Engineer: The binder covers the target's N-terminal helix, the strand and loop that follow it, and a patch nearer the C-terminus. The target is a MaoC-like domain-containing protein from asterids, possibly just one domain of it.

Target sequence: MKRSFLNSVYCLKHCSSSTAPNVLKPGYILKQSRIFSMSEITEYSKLTHDYNPLHFDSECARNAGFSDTPIPGLVVASLFPRIIASHFPGAIYVKQTLEFRTPVLVGDRITGEVEANNIRQLKDKFMVKFTTTCLKDGGSVVISGDATAILPSLAVKED

Starting minibinder, 81 residues: SAQAYLQRDGVAILAEARKKGGRYVFRAIVNDPDGDIWTFPAVLPADEDGDEDDEEKRLREVVQEFLDFVVDLFEAIIAAQ

Co-folded model of the target and the binder:
């Protein structure tokens, strides 16, 4: 097999603007940003039956020490599976840890980041550990944690 | 299809092999330390067909051989620069 390759393999280098897909490696960071609307929060509450008045009643939020109604932390954390699944369709989300560090309000611009740390092949799939971070504009961390996913390929699908 | 992967020294290589029409179709993608992408396509005649288990085992063998070849080839290309 190795000798057969000598006459059949050729190489194409692509610049960073190439249409060829990239491949995931440790240190690779994927990002998406969102501004969360009130309608999305309402739909989250309908889906989950989490109607905590902290997220809807300004008086309740102020009595709890917030400047306004905070977004449910799991809504903000939903950026992580969105990033992973959009770039690796068919990803199986296995584990997530979350620490909610600072409150997020409707109208805040939040950037989710996932950074690959560890990649292990399991036959025809890959187990990947990610550091998952949400940042507010100005760089303060609002969510920290780690995720583990099983990916069918390490080729990065473009958004 | 079958895949093989190697990562070291800031280089990542993903190799894939598929069997189509009596041929093995290969592609390796390299993410080099500068973030540039290299592709290594190849096509070779396939071995005589067996059952599904034999074909899957053979694909895993050939994709690993292809990855090993691409590693050596890529190192030679870099060394020549």
């Amino acid at each position: 097999m190795k000798r057969s390759f000598l006459n059949s393999v050729y190489c194409l280098k692509h610049c960073s603007s190439s249409t060829a897909p990239n491949v995931l490696k440790p240190g690779y960071i994927l990002k998406q940003s969102r501004i969360f609307s009130m309608s999305e929060i309402t739909e989250y509450s309908k889906l989950t039956h989490d109607y905590n008045p902290l997220h809807f009643d300004s008086e309740c939020a102020r009595n709890a020490g917030f400047s306004d109604t905070p977004i449910p932390g799991l809504v903000v954390a939903s950026l992580f599976p969105r990033i992973i699944a959009s770039h690796f369709p068919g990803a199986i989300y296995v584990k997530q840890t979350l620490e909610f560090r600072t409150p997020v309000l409707v109208g805040d611009r939040i950037t989710g980041e996932v950074e690959a740390n560890n990649i292990r092949q399991l036959k025809d799939k890959f187990m990947v550990k990610f550091t998952t971070t949400c940042l507010k504009d100005g760089g303060s961390v609002v969510i920290s944690g780690d995720a583990t996913a099983i990916l069918p390929s390490l080729a990065v699908k473009e958004d | 299809s079958a895949q093989a992967y190697l990562q070291r020294d800031g280089v990542a290589i993903l190799a894939e092999a598929r069997k189509k029409g009596g041929r093995y179709v290969f592609r390796a993608i390299v993410n080099d330390p500068d973030g540039d992408i290299w592709t290594f396509p190849a096509v070779l005649p396939a071995d005589e067909d067996g059952d599904e288990d034999d074909e899957e085992k053979r694909l895993r063998e050939v994709v690993q051989e292809f990855l090993d070849f691409v590693v050596d080839l890529f190192e030679a290309i870099i060394a020549a620069q």

Analyst: Every structure and outcome here is computed, and none comes from an experiment. Each candidate is compared with the parent, the best design so far.

Engineer: Binder Leu14, on the second strand, rests against the target's Val23, Phe126, Leu154 and Ala155. What does p.Leu14Val do?

Analyst: It is predicted to impair binding severely. No reliable binding arrangement emerges, perhaps because valine is too short to reach into that hydrophobic patch.

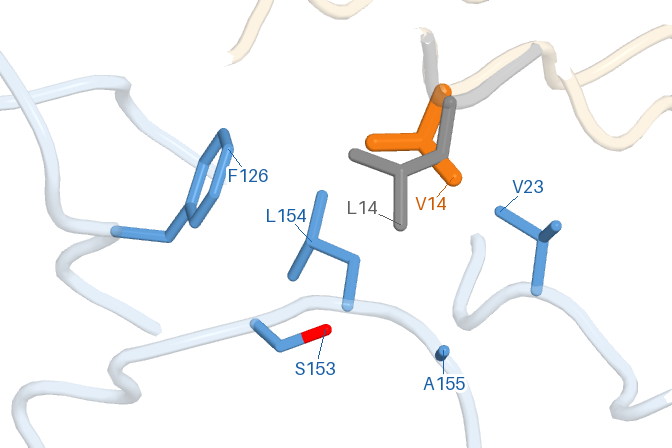
The p.Leu14Val site near target Val23, Phe126, Leu154 and Ala155, with the old side chain gray, the new one orange and target residues blue. The close-ups each come from a single predicted structure, whose polar contacts are dashed; the description keeps to bonds found in a majority of the models.

Engineer: On the third strand, binder Phe26 touches target Phe5. How about p.Phe26Ile?

Analyst: The ranking is about the same. Isoleucine only grazes Phe5 while neighboring contacts rearrange, so this aromatic pairing seems dispensable.

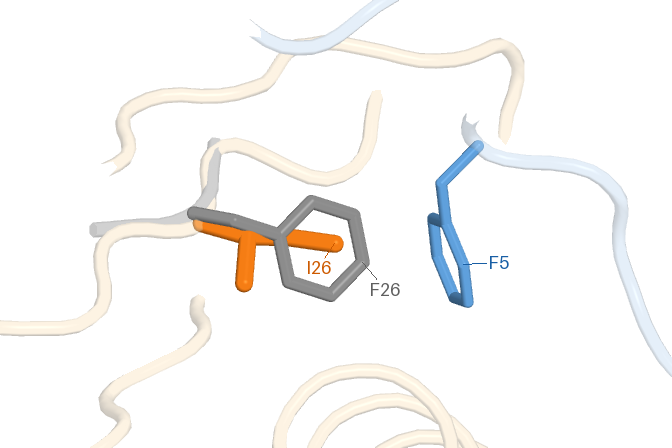
Binder p.Phe26Ile beside target Phe5.

Engineer: Binder Asn31, on that same strand, hydrogen-bonds to target Asn22, Lys25 and the Val23 backbone. What of p.Asn31Gln?

Analyst: Predicted affinity is lower, and the binder's placement becomes uncertain. The extra methylene probably pushes the amide out of register with its partners.

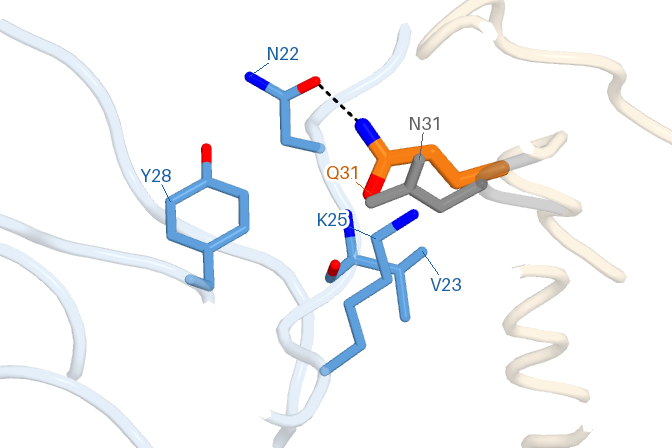
Binder p.Asn31Gln with target Asn22, Val23, Lys25 and Tyr28.

Engineer: The binder's fourth strand pairs with target Leu12 through Thr39, which also touches and hydrogen-bonds to His14. And p.Thr39Ser?

Analyst: The modelled interaction is essentially unchanged. Serine keeps the hydrogen bonds and loses the packing against His14, suggesting the methyl adds little.

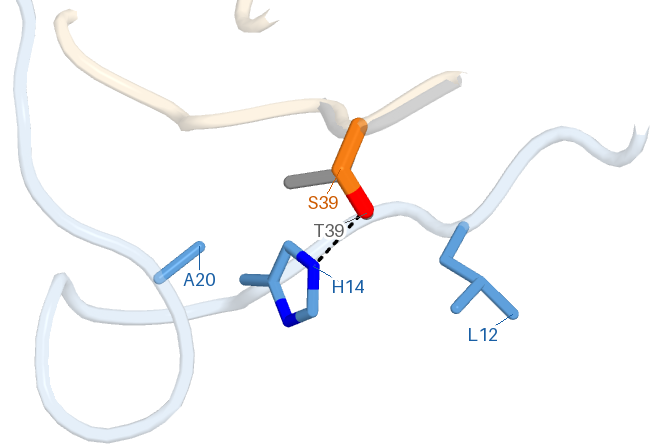
Binder p.Thr39Ser with target Leu12, His14 and Ala20.

Engineer: Consider p.Leu14Phe, p.Phe66Ile and p.Phe69Tyr together. Besides Leu14 in its patch, this involves the binder's helix, where Phe66 meets target Phe5, and Phe69 meets Lys2, Phe5, Leu6 and Val9.

Analyst: This candidate ranks far worse and has no dependable pose. Crowding in the patch or disturbed helix packing could be responsible, but the effects cannot be separated.

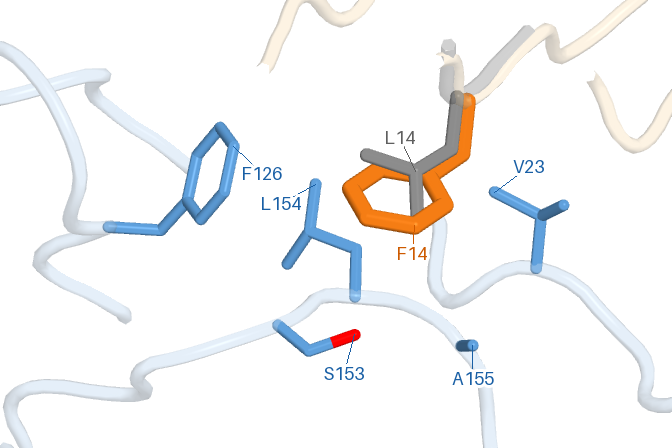
Binder p.Leu14Phe near target Val23, Phe126, Leu154 and Ala155.

Engineer: Binder Asp32 hydrogen-bonds through its backbone to target Lys25. What happens with p.Asp32Glu?

Analyst: It is expected to be a weaker binder. That bond survives, but binder Asn31 loses its own to Lys25, so the longer side chain may unsettle its neighbor.

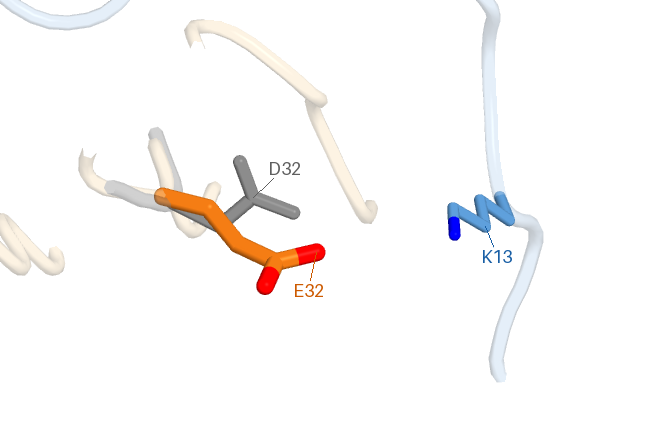
Binder p.Asp32Glu with target Lys13.

Engineer: Trp38, on the binder's fourth strand, lies across target Cys11 and Lys13. What about p.Trp38Leu?

Analyst: The modelled interaction gets much weaker, with no trustworthy placement. Leucine likely cannot replace the broad ring covering the cysteine and the lysine's aliphatic stem.

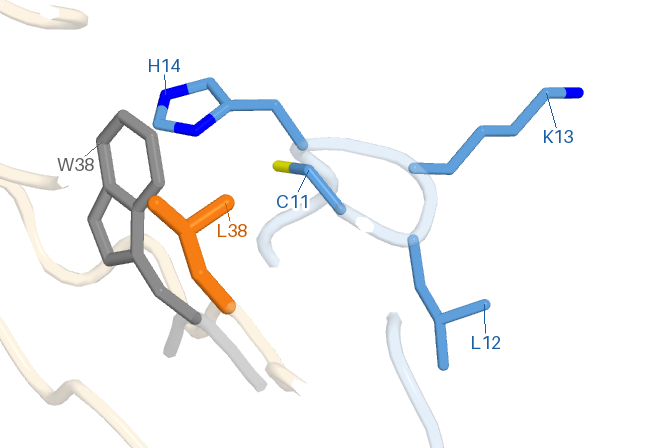
Binder p.Trp38Leu against target Cys11 through His14.

Engineer: Take p.Leu14Pro, p.Glu16Lys and p.Phe69Leu. Binder Leu14 and Phe69 have the contacts we discussed, and Glu16 just brushes target Ser153.

Analyst: Predicted affinity falls sharply, and the complex is too uncertain to interpret. Proline may disrupt the strand, though either other substitution could contribute.

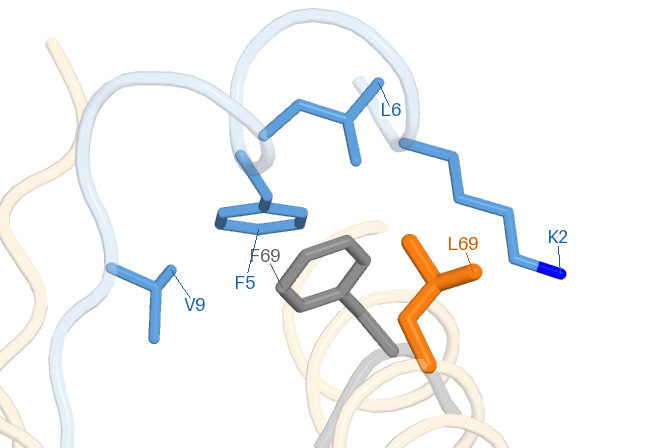
Binder p.Phe69Leu, laid onto the parent's pose, with target Lys2, Phe5, Leu6 and Val9.

Engineer: Binder Pro41, on the fourth strand, leans on target Tyr10. How does p.Pro41Leu fare?

Analyst: It is predicted to improve binding and becomes the parent. Leucine still touches Tyr10 and adds a backbone hydrogen bond to it. Proline lacks an amide hydrogen, so replacing it plausibly extends the strand pairing.

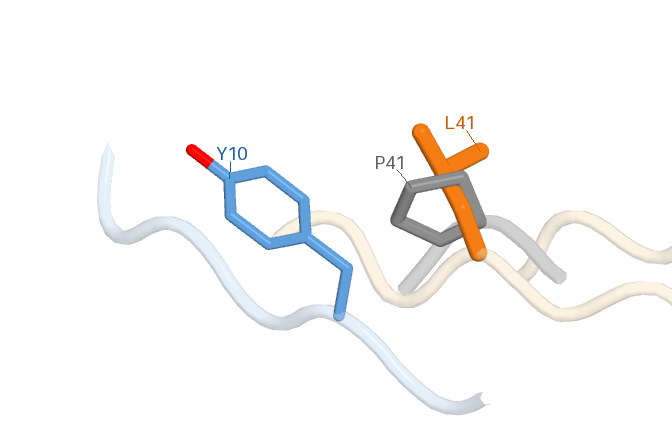
Binder p.Pro41Leu beside target Tyr10.

Engineer: Now p.Leu44Gln, p.Gly50Glu and p.Glu65Ile. Binder Leu44 touches target Ser4 and Phe5, Gly50 sits in a loop without lasting contact, and helical Glu65 touches Phe5.

Analyst: Predicted affinity holds about level, so the parent stays. Gln44 hydrogen-bonds to target Ser4 and Ser8, Ile65 meets Met1 and Lys2, and Glu50 finds no steady partner.

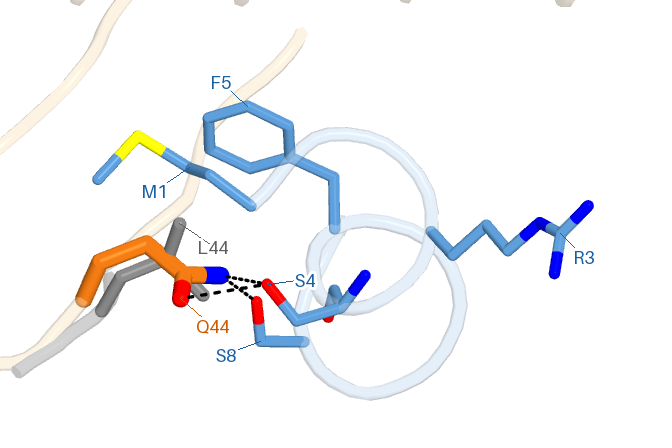
Binder p.Leu44Gln with target Met1, Arg3, Ser4, Phe5 and Ser8.

Engineer: And p.Leu44Gln alone, at that same Ser4 and Phe5 contact?

Analyst: It ranks alongside the parent and is not kept. Glutamine still touches Phe5 and hydrogen-bonds to target Arg3, Ser4 and Ser8, but binder Val43 loses its backbone bond to Ser8. The gains may merely offset such losses and the cost of shedding water.

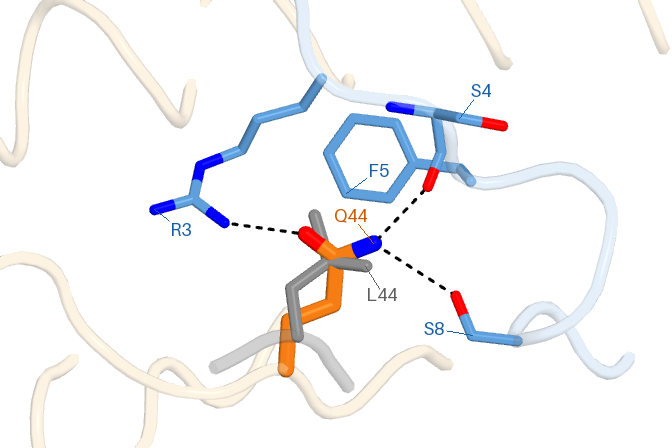
Binder p.Leu44Gln with target Arg3, Ser4, Phe5 and Ser8.

Engineer: Binder Leu41 meets target Tyr10 through both backbone and side chain. What does p.Leu41Thr show?

Analyst: Predicted binding hardly changes, and leucine stays. Threonine keeps the backbone bond without the side-chain contact, supporting the idea that the backbone is what counts here.

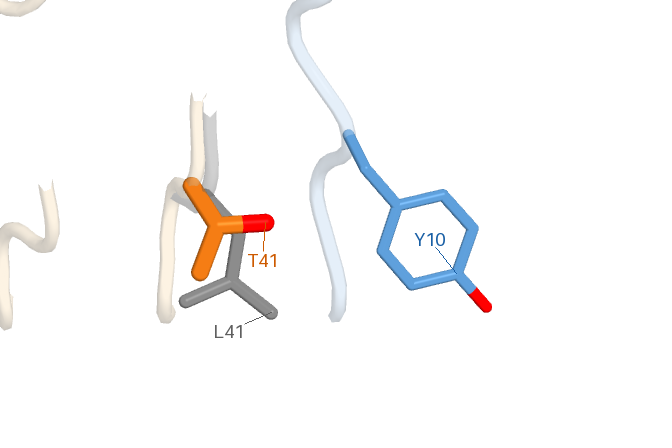
Binder p.Leu41Thr beside target Tyr10.

Engineer: Suppose we combine p.Ala4Ile, p.Leu14Met and p.Arg58Trp. Binder Ala4 skims target Gln121, Leu14 occupies its patch, and helical Arg58 has no stable partner on the target.

Analyst: That is expected to be a far weaker binder, without a credible pose. Losing Leu14 is a suspect, given the valine result, but it is not isolated here.

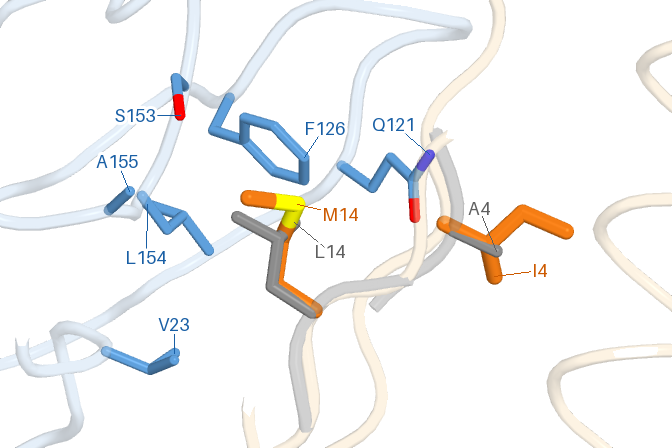
Binder p.Leu14Met and p.Ala4Ile near target Val23, Gln121, Phe126 and Leu154.

Engineer: What about p.Pro33Ile, p.Ala42Thr and p.Glu65Ile? Binder Pro33, in a loop, grazes target Lys25. Ala42, on the fourth strand, lightly touches Phe5, Ser8 and Val9, and Glu65 contacts Phe5.

Analyst: The modelled interaction gets stronger, and all three enter the parent. Thr42 nestles against target Phe5 and Val9 and hydrogen-bonds to Ser8, Ile65 reaches Met1 and Lys2, and Ile33 remains peripheral. A closer fit around the target's helix may explain it, though no single substitution can be credited.

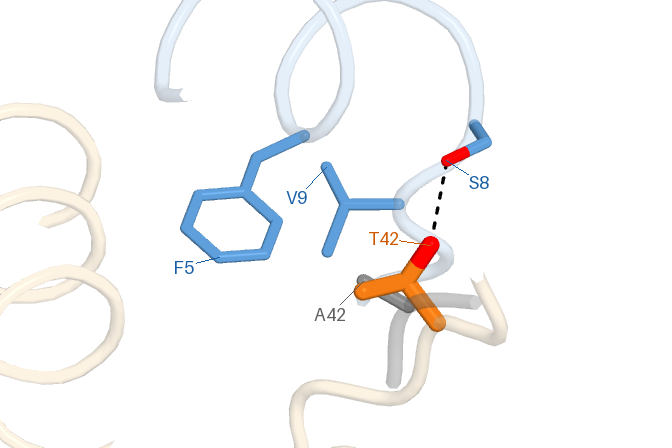
Binder p.Ala42Thr with target Phe5, Ser8 and Val9.

Engineer: Next come p.Asn31Gln, p.Ile37Val and p.Ile65Glu. Binder Asn31 bonds to target Asn22, Val23 and Lys25. Ile37 pairs with His14 and touches Ala20 and Asn22, while Ile65 meets Met1 and Lys2.

Analyst: The candidate ranks much worse. Gln31 keeps only target Asn22, Val37 loses Ala20, and Glu65 returns to Phe5. Binder Asp32 also loses its bond to Lys25. A loosened hold on that loop fits the earlier glutamine result, although the blame may be shared.

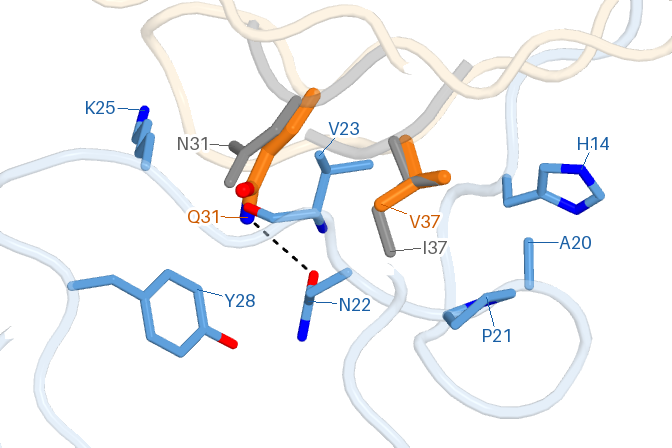
Binder p.Ile37Val and p.Asn31Gln with target His14, Ala20, Asn22, Val23 and Lys25.

Engineer: Phe66, in the binder's helix, sits against target Phe5. How does p.Phe66Tyr compare?

Analyst: Predicted affinity is higher, making this the parent. Tyrosine keeps the Phe5 contact, while binder Ile65 gains Phe5 and Leu73 gains Val9. Thr42 loses its Val9 contact and Ser8 hydrogen bond. The new hydroxyl shows no bond to the target, so the contacts do not clearly explain the gain.

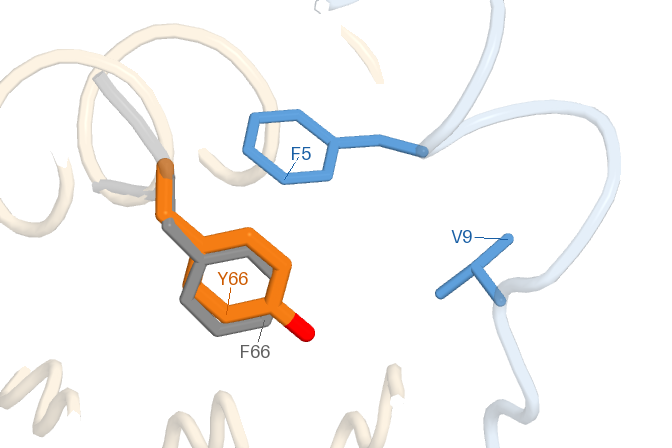
Binder p.Phe66Tyr with target Phe5 and Val9.

Engineer: And p.Ala2Gly, p.Leu14Met and p.Ile37Trp? Binder Ala2 has no steady contact, Leu14 fills its patch, and Ile37 lies against target His14, Ala20 and Asn22.

Analyst: Together they are predicted to impair binding greatly. Gly2 stays unengaged, and Trp37 spreads along the target from His14 to Asn22, bonding to the Ala20 and Pro21 backbones. Met14 touches Ser153 and Leu154 but loses Val23, Phe126 and Ala155. That loss may outweigh the added surface, or the tryptophan may itself be unfavorable.

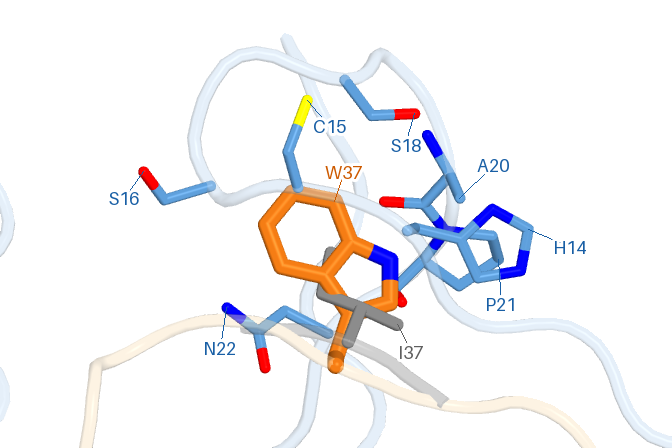
Binder p.Ile37Trp with target His14, Cys15, Ala20, Pro21 and Asn22.

Engineer: Which design is best overall?

Analyst: The one carrying p.Pro33Ile, p.Pro41Leu, p.Ala42Thr, p.Glu65Ile and p.Phe66Tyr. It ranks far better than the start, and its interface is predicted with confidence.

Final sequence: SAQAYLQRDGVAILAEARKKGGRYVFRAIVNDIDGDIWTFLTVLPADEDGDEDDEEKRLREVVQIYLDFVVDLFEAIIAAQ

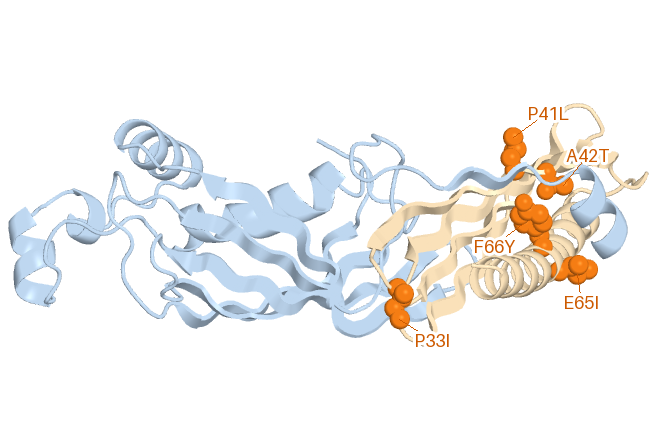
The final complex, with the target pale blue, the binder pale orange and side chains that differ from the start as orange spheres.

Engineer: So what does this target want from a binder?

Analyst: The predictions favor a binder strand paired with target Tyr10, Leu12 and His14, with leucine or threonine rather than proline at binder position 41 and the broad Trp38 over target Cys11 and Lys13. They favor binder Leu14 in the hydrophobic patch around target Val23 and Phe126, and the short, polar Asn31 and Asp32 beside target Lys25. Against the target's helix they favor binder Tyr66, with Thr42 and Ile65 supported only as part of a combination. Binder positions 26, 39 and 44 tolerate the changes tried. They argue against shrinking Trp38, lengthening residues 31 or 32, or replacing Leu14, since every candidate without it ranks far worse.